# An antibody Fv against a Bacillus HPr family phosphocarrier protein

The target, an HPr family phosphocarrier protein from Bacillus: MIEKQYTIIASTGFARAATLLVRAACKFHSHVFLLHQKKCVNLKNPPKSLIDVMSLGITPGTHIQIRAEGIDEEQALQTIENQVGRSGFIDSS

The starting antibody Fv: VH: QVQLVQSGAEVKKPGSSVKVSCKASGYSFTKARISWVRQAPGQGLEYLGIIDPMVGTINYNEKFKGRVTITADKSTSTAYMELSSLRSEDTAVYYCARTDVITLNKKNRKMVWGQGTMVTVSS VL: DVVMTQSPLSLPVTLGQPASISCRSSQSVLGSLGRNRLYWFQQRPGQSPRRLIYEASNRDSGVPDRFSGSGSGTDFTLKISRVEAEDVGVYYCMQSFQSQRTFGQGTKLEIK

Computed backbone of the complex, before any changes:
């Protein structure tokens, strides 16, 4: 299991970013979770995953963690970071 | 200070089950994983499994799949390991350990071990 | 299963001299992000294990700098630059590649 923390930098396009997260996560064999504060969402359970991500109330300047566990966990995390980072939604530092 | 306190030694008969507890203190229980390792007398270390109390996932050593059950109770900050269908080969010291999630952009937290629980299976 | 093979299994060392322990895995434990999923543990007589090194070369908090880890892929080394009396015990390598965890057989370090 690996994780990376990201800072949220955009207030607009969150529905698009959430869609990218769920779609990217579903391409991998690994379990993938989004963590915000003390809440956790399974990203590999659409359409519920998208509803759950949108329900987190994530705002700019807050943190999320993406956790991946499985045979392709590193590729899953890197792909999600690249796709969501290119949308300008997260700061991957 | 971070501490893991395990339940006391147990003597069991073959075919029975044992449940070892591991009470965590000094940190937020869901911020790290709990792994289980055993050591037979005079032998090396053997991995049993790991639980992530935050996301609820469990990974077992395939050797023990079907005999080991790992659980966690967030309200008491306690992890449990249950081993069923005990054999004399299961005689060992059982350890729990706080195991950090590998965080790619943060330093790993120190690993902390429980004191161990001796389980003796005698025929 | 990834098999971890340690060498030597018994290591008598003179106090103040260096020690070196080898660990070899049956397959690479190097992840696609360039991280070696390899760890070193120390177990002093009658004590719980203690992690020394994570990800092949990083010392855990509170581990003296006389301990160092090196290697990548399948071949790894733990070095103690100057052995002290408190270093007596058994040393284990472990891999955690792809959600599997296996230990080496252990290396018993003793003072001559």
């Amino acid at each position: 299991m690996i994780e990376k923390q990201y800072t949220i930098i955009a207030s607009t396009g969150f529905a698009r970013a959430a869609t990218l997260l769920v779609r990217a996560a579903c391409k991998f064999h690994s379990h993938v979770f989004l963590l915000h504060q003390k809440k956790c969402v399974n990203l590999k359970n659409p359409p519920k995953s998208l509803i759950d991500v949108m329900s987190l109330g994530i705002t700019p300047g807050t943190h999320i963690q993406i956790r991946a566990e499985g045979i392709d966990e590193e590729q899953a995390l890197q792909t999600i970071e690249n796709q969501v980072g290119r949308s300008g939604f997260i700061d991957s530092s | 200070q971070v501490q893991l306190v395990q339940s006391g030694a147990e003597v069991k008969k073959p075919g029975s089950s044992v449940k070892v507890s591991c009470k965590a203190s000094g940190y937020s229980f869901t911020k790290a994983r709990i792994s289980w390792v055993r050591q037979a007398p005079g032998q090396g270390l053997e991995y049993l499994g790991i639980i992530d109390p935050m996301v609820g996932t469990i990974n077992y050593n395939e050797k023990f799949k079907g005999r080991v059950t790992i659980t966690a109770d967030k309200s008491t900050s306690t992890a449990y390991m249950e081993l069923s269908s005990l054999r004399s080969e299961d005689t060992a010291v059982y350890y729990c350990a706080r195991t950090d999630v590998i965080t790619l952009n943060k330093k790993n937290r120190k690993m902390v071990w429980g004191q161990g629980t001796m389980v003796t299976v005698s025929s | 299963d990834v098999v971890m093979t340690q060498s030597p299994l018994s290591l008598p060392v003179t106090l103040g001299q260096p020690a070196s322990i080898s660990c070899r895995s049956s397959q690479s434990v190097l992840g696609s992000l360039g991280r070696n999923r390899l760890y070193w543990f120390q177990q002093r007589p009658g004590q719980s294990p203690r992690r020394l090194i994570y990800e092949a070369s990083n010392r855990d908090s509170g581990v003296p700098d006389r301990f160092s880890g090196s290697g990548s892929g399948t071949d790894f080394t733990l070095k103690i630059s100057r052995v002290e009396a408190e270093d007596v015990g058994v040393y284990y390598c472990m891999q955690s590649f792809q959600s599997q965890r296996t230990f080496g057989q252990g290396t018993k370090l003793e003072i001559k």

The site spans the target's N-terminal stretch (Met1 to Gln5), a sheet face bearing Phe33, Leu35, Cys40, Arg67 and Glu69, and a helix carrying Glu73 and Glu74. Antibody residues are marked heavy or light and numbered sequentially along each chain; all other residues are the target's. The complexes are computed models, and the binding outcomes are predictions drawn from them, not measurements. Each variant is built on and compared with the reference, the best design so far.

## The heavy loops and the sheet face

What happens when heavy Lys31 to Arg is made in CDR-H1?

The variant scores level with the reference and is set aside. Lysine has no stable contact here, and arginine, which keeps the positive charge, only grazes target Arg67.

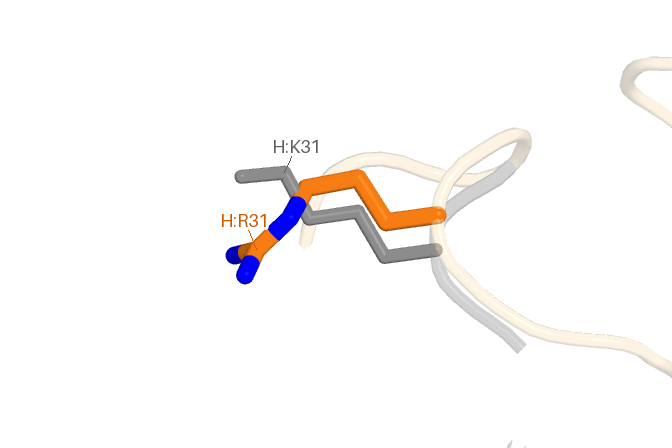
Heavy Lys31 to Arg, old side chain gray and new orange, with no target residue (blue in other close-ups) near enough to draw. The close-ups each come from a single predicted structure, whose polar contacts are dashed; the discussion ignores those that don't recur across predictions.

How do heavy Met54 to Phe and heavy Val55 to Ile in CDR-H2 fare with light Gln98 to Gly in CDR-L3?

Predicted affinity is essentially unchanged, and the reference stays. Phenylalanine keeps methionine's contacts with target Leu35 and Lys38 but loses Lys39 and Arg67. Isoleucine adds Met1 to valine's Phe33 and Cys40, while glycine gives up most of the contact with Ile71. Target Glu69 also changes polar partners, so gains and losses may cancel.

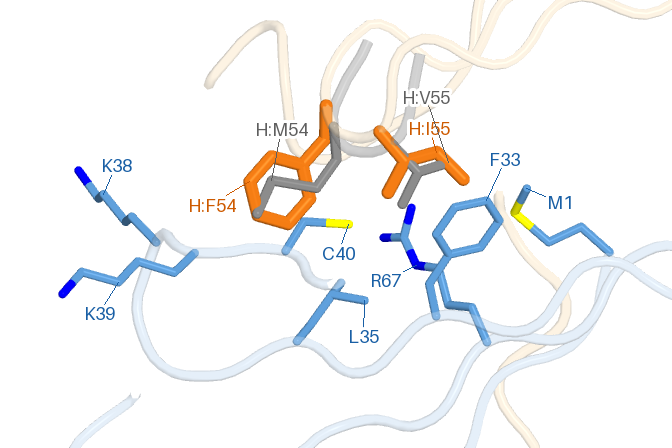
Heavy Met54 to Phe and Val55 to Ile, with target Met1, Phe33, Leu35 and Lys38.

What about heavy Met54 to Trp and heavy Asn59 to Lys in CDR-H2, with heavy Asn105 to Ser in CDR-H3?

This variant scores below the reference. Tryptophan trades target Lys39 and Arg67 for Cys40, and lysine settles against Glu69. Serine keeps the hydrogen bond to the Gln5 backbone but leaves Lys4, and nearby CDR-H3 hydrogen bonds to Glu3 and Gln5 disappear. No single swap can be blamed.

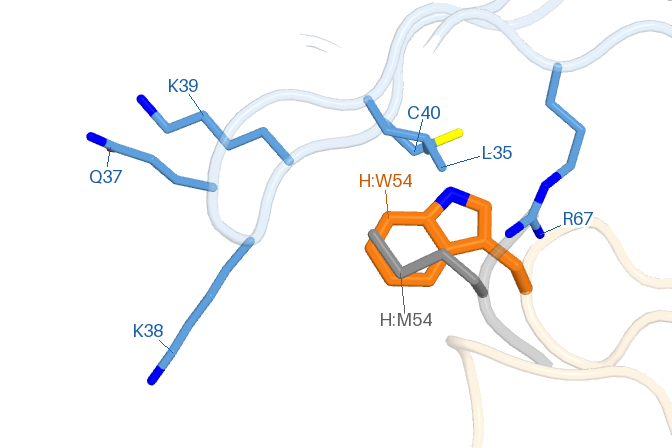
Heavy Met54 to Trp beside target Leu35, Lys38, Lys39 and Cys40.

What does heavy Val55 to Ile do alone?

Predicted affinity decreases. Isoleucine still lies against target Phe33 and Cys40 and also reaches Met1, so no lost contact explains the result. Its extra carbon may crowd a space that valine already fills, a cost the earlier combination could have masked.

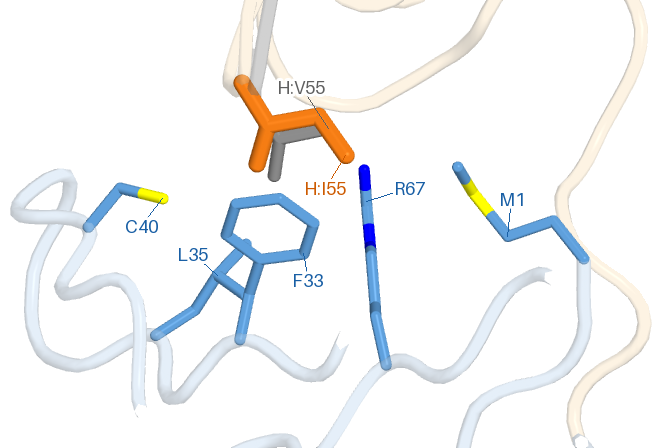
Heavy Val55 to Ile beside target Met1, Phe33 and Cys40.

What follows from heavy Arg33 to Trp in CDR-H1, heavy Met54 to Asp, and light Arg37 to Val in CDR-L1?

The variant is far inferior by the score, and its placement is too uncertain to read contacts from. In the reference, heavy Arg33 rests on target Met1, heavy Met54 lies against Leu35 and its neighbors, and light Arg37 forms salt bridges with Glu73 and Glu74. Losing nonpolar packing and charge pairing together is a plausible cause.

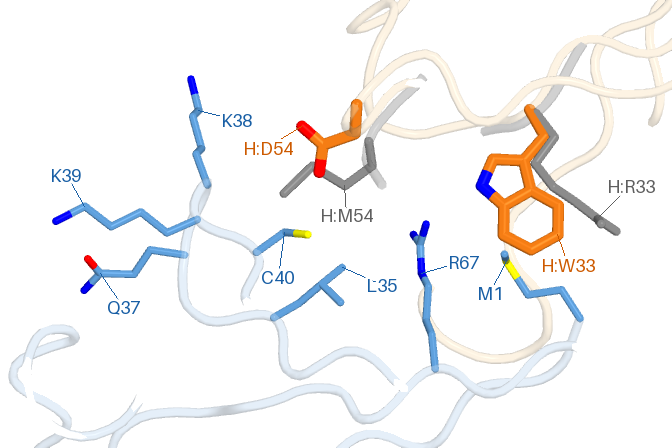
Heavy Arg33 to Trp and Met54 to Asp, laid onto the reference pose near target Met1, Leu35 and Arg67.

How does heavy Thr57 to Lys in CDR-H2 fare with heavy Thr103 to Tyr in CDR-H3?

The pair scores far below the reference and yields no reliable complex. Before the swaps, heavy Thr57 touches target Phe33 and hydrogen bonds to Glu69, while heavy Thr103 hydrogen bonds to Glu3. One or both larger replacements may fit poorly.

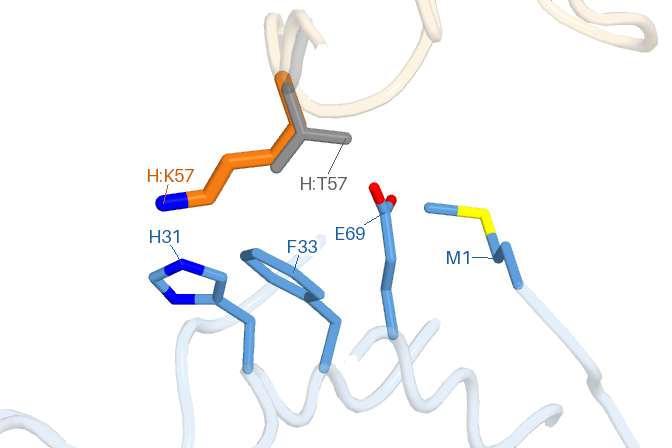
Heavy Thr57 to Lys, laid onto the reference pose near target His31, Phe33 and Glu69.

## The acidic helix and the adjoining strands

What comes of light Gly31 to Lys in CDR-L1 with light Arg101 to Tyr in CDR-L3?

Predicted affinity increases, and both swaps enter the reference. Where glycine only brushes target Glu74, lysine lies along Glu73 and Glu74 and forms a salt bridge with Glu73. Light Ser32 gains a hydrogen bond to Glu74, though light Arg37 loses its bridge there. A positive side chain plausibly suits this acidic patch. Light position 101 has no lasting contact either way, but an indirect contribution remains possible.

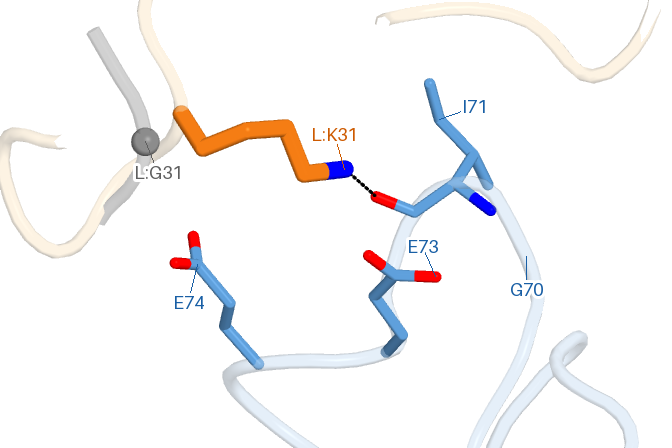
Light Gly31 to Lys beside target Ile71, Glu73 and Glu74.

What is the effect of heavy Thr57 to Phe?

The variant is predicted to bind more tightly and becomes the reference. Threonine touches target Phe33, whereas the ring lies against Met1, His31 and Glu69. This broader packing apparently outweighs a lost hydrogen bond between heavy Asn59 and Glu69. Here the credit belongs to a single swap.

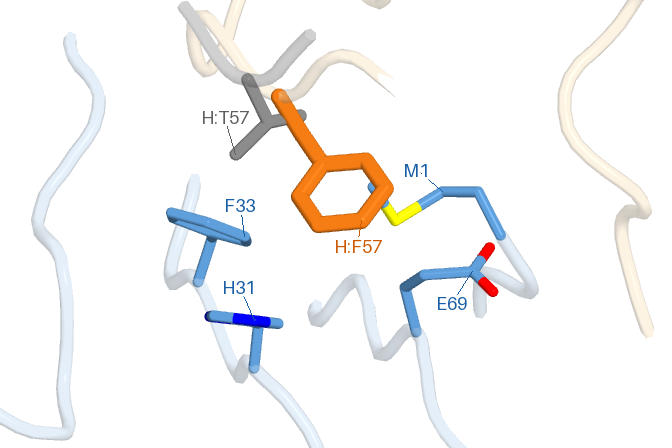
Heavy Thr57 to Phe among target Met1, His31, Phe33 and Glu69.

How does CDR-H3 respond to heavy Val101 to Trp with heavy Asn105 to Leu?

The variant is inferior by the score. Tryptophan gains a hydrogen bond to target Glu3 but loses Ile2. Leucine gives up asparagine's contact with Lys4, and its nonpolar side chain cannot hydrogen bond to the Gln5 backbone. The light Lys31 salt bridge also goes, so several losses may contribute.

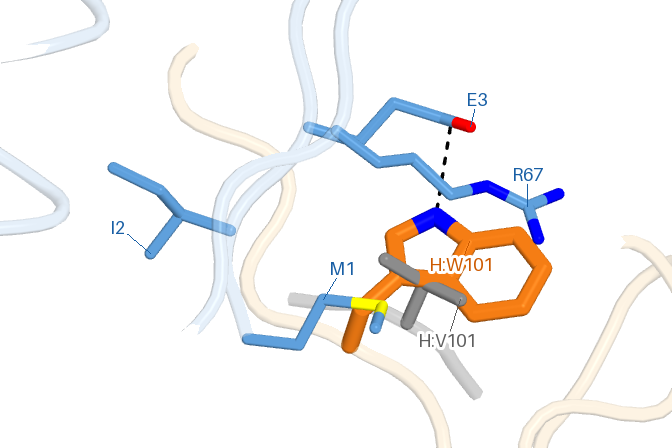
Heavy Val101 to Trp beside target Met1, Ile2, Glu3 and Arg67.

What results from heavy Lys31 to Arg with light Ala56 to Gly in CDR-L2?

The variant scores about the same, and neither swap is kept. Both heavy side chains merely skim target Arg67, and light position 56 makes no stable contact in either form.

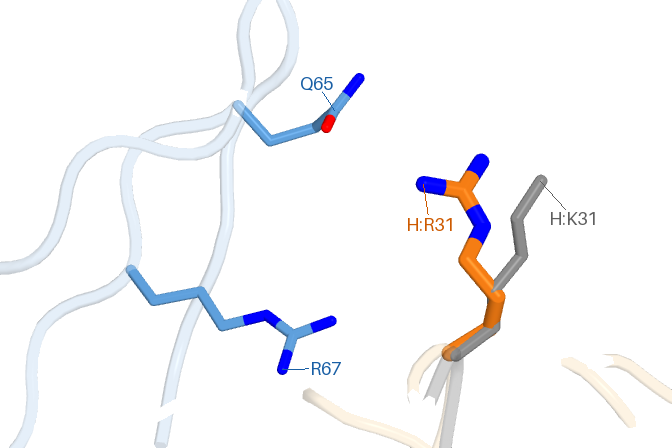
Heavy Lys31 to Arg near target Gln65 and Arg67.

What about heavy Val55 to Trp together with heavy Leu104 to Asn in CDR-H3?

Predicted affinity decreases sharply, and the model gives no dependable placement. In the reference, heavy Val55 sits against target Phe33 and Cys40, while heavy Leu104 touches Lys4 and pairs its backbone with that of Glu3. Tryptophan may be too bulky, asparagine too polar, or both.

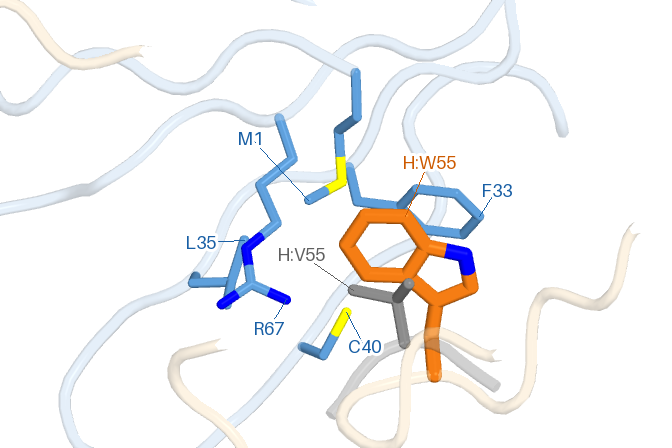
Heavy Val55 to Trp with target Phe33, Leu35 and Cys40.

What does light Leu33 to Asp do in CDR-L1?

The variant is predicted to bind far more weakly. Leucine rests against target Glu74 and hydrogen bonds to it through the backbone. With aspartate the antibody shifts, the new residue meets Ile2, and CDR-H2 loses contacts with Met1 and Lys39. Repulsion from the acidic helix is a likely cause.

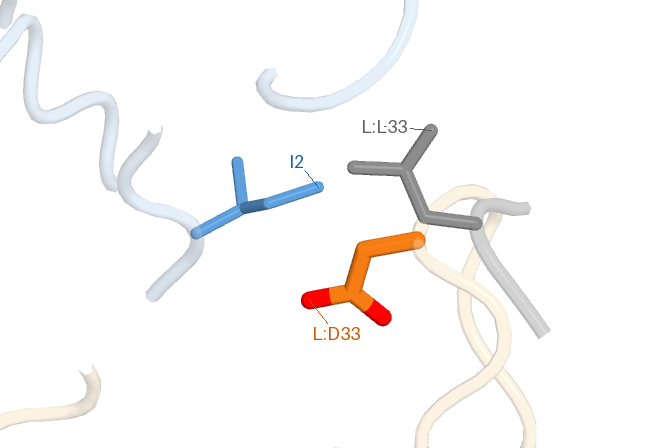
Light Leu33 to Asp near target Ile2, with the reference laid onto the new pose.

How do heavy Arg33 to Lys and, in CDR-L1, light Ser32 to Thr fare together?

They score below the reference. Lysine preserves the contact with target Met1. Threonine keeps the backbone hydrogen bond to Glu74 but loses the one from serine's side chain. That loss may matter, although the two conservative swaps are not tested apart.

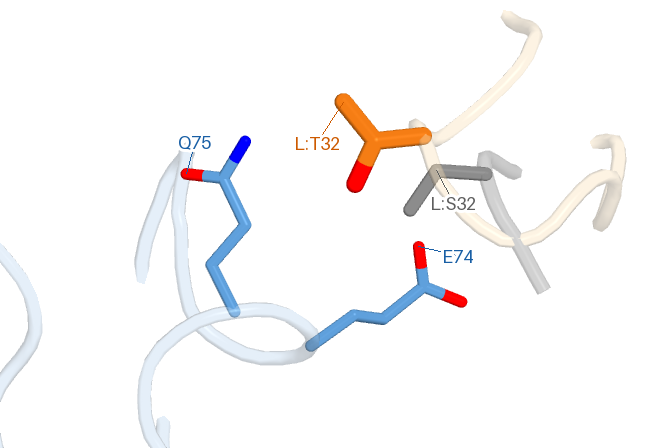
Light Ser32 to Thr beside target Glu74 and Gln75.

## The N-terminal strand and the patch around target Phe33

What happens with heavy Lys31 to Arg plus two CDR-H3 swaps, heavy Lys106 to Arg and heavy Arg109 to Tyr?

The variant is superior by the score, and all three swaps join the reference. Heavy Lys106 leans on target Gln5, whereas arginine forms a salt bridge with Glu3, despite approaching the like-charged Arg67. Heavy Leu104 also regains contact with Leu77. Heavy Arg31 only grazes the target and heavy Tyr109 has no stable contact, so the new bridge is a plausible explanation, though it is not isolated.

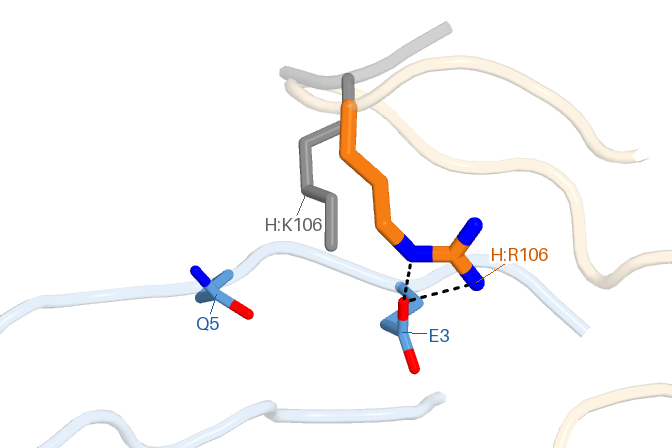
Heavy Lys106 to Arg beside target Glu3 and Gln5.

What follows from heavy Val55 to Met with light Lys31 to Ile?

The variant scores far below the reference. Methionine keeps target Phe33 and Cys40, but nearby heavy Asp52 loses its salt bridge with Arg67 and heavy Phe57 leaves Met1. Isoleucine touches Ile71 and Glu73 in place of Glu74 and removes a positive charge beside the helix. Crowding in CDR-H2 and poorer charge matching could both contribute.

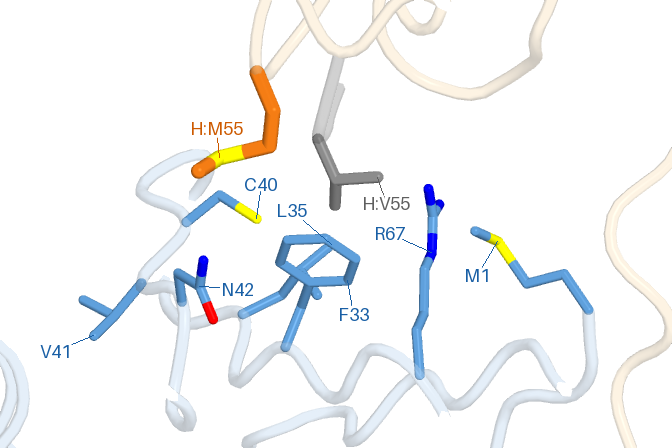
Heavy Val55 to Met among target Met1, Phe33, Cys40 and Arg67.

How does heavy Val55 to Ile fare alone on this reference?

It is predicted to bind more weakly, as before. Isoleucine again adds target Met1 to Phe33 and Cys40. The same outcome in two backgrounds suggests that fit matters more here than added contact.

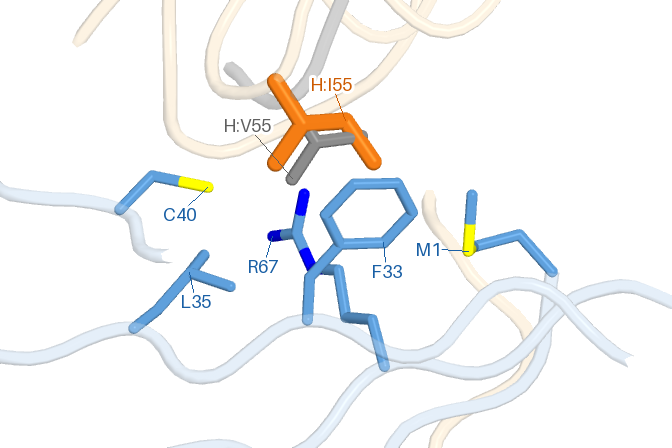
Heavy Val55 to Ile with target Met1, Phe33 and Cys40.

What comes of heavy Val55 to Phe with heavy Val101 to Lys?

Predicted affinity decreases greatly. Phenylalanine extends to target Arg67, while heavy Met54 loses Lys38 and Lys39 and heavy Phe57 loses Met1. Lysine keeps valine's contacts with Met1 and Glu3 but puts a positive charge near Arg67, and heavy Asp52 ends up near Glu69. Both bulk and like-charge repulsion are plausible causes.

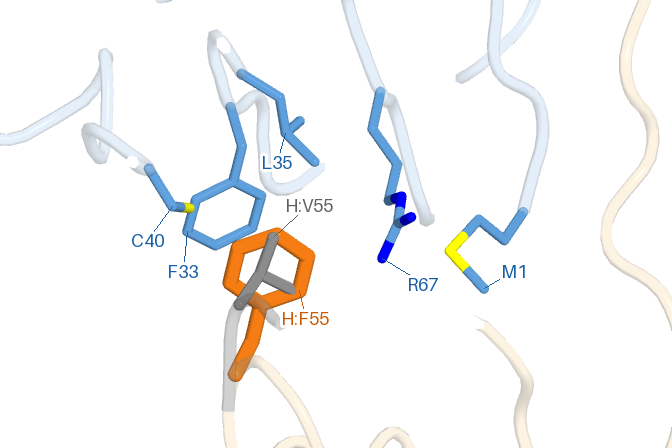
Heavy Val55 to Phe among target Phe33, Cys40 and Arg67.

What does heavy Thr30 to Ile do in CDR-H1?

The variant scores on a par with the reference and is not kept. Threonine scarcely reaches target Arg67, while isoleucine rests against Lys38. This peripheral contact seems to add little.

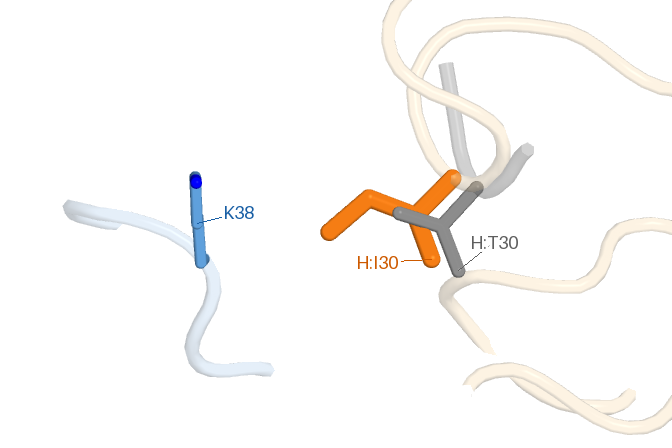
Heavy Thr30 to Ile beside target Lys38.

## The whole interface

The best design overall: VH: QVQLVQSGAEVKKPGSSVKVSCKASGYSFTRARISWVRQAPGQGLEYLGIIDPMVGFINYNEKFKGRVTITADKSTSTAYMELSSLRSEDTAVYYCARTDVITLNRKNYKMVWGQGTMVTVSS VL: DVVMTQSPLSLPVTLGQPASISCRSSQSVLKSLGRNRLYWFQQRPGQSPRRLIYEASNRDSGVPDRFSGSGSGTDFTLKISRVEAEDVGVYYCMQSFQSQYTFGQGTKLEIK

It carries heavy Lys31 to Arg, Thr57 to Phe, Lys106 to Arg and Arg109 to Tyr, with light Gly31 to Lys and Arg101 to Tyr. It scores far above the start, and its interface is modeled with confidence.

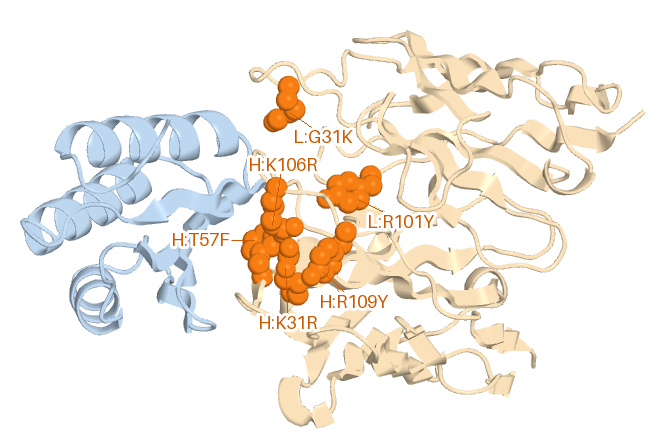
The final complex, target pale blue and antibody pale orange, with side chains that differ from the start as orange spheres.

On the sheet face, the predictions favor nonpolar side chains of the right size: an aromatic ring at heavy 57, a compact valine at heavy 55 and a flexible methionine at heavy 54, beside the salt bridge from heavy Asp52 to target Arg67. Single swaps support the first two, while heavy Met54 is replaced only in combinations.

Along the N-terminal strand, they favor keeping the backbone pairing of heavy Ile102 and Leu104, with a small nonpolar heavy Val101, a hydrogen-bonding heavy Asn105 and heavy Arg106 reaching target Glu3. At the acidic helix, they favor positive light Lys31 and Arg37, with the hydroxyl of light Ser32 and the nonpolar light Leu33 against target Glu74.

The predictions argue most directly against enlarging heavy Val55 and against negative charge at light 33. Combined swaps also caution against lysine at heavy 57 or 101, replacing heavy Asn105, and removing the positive charges that face the helix.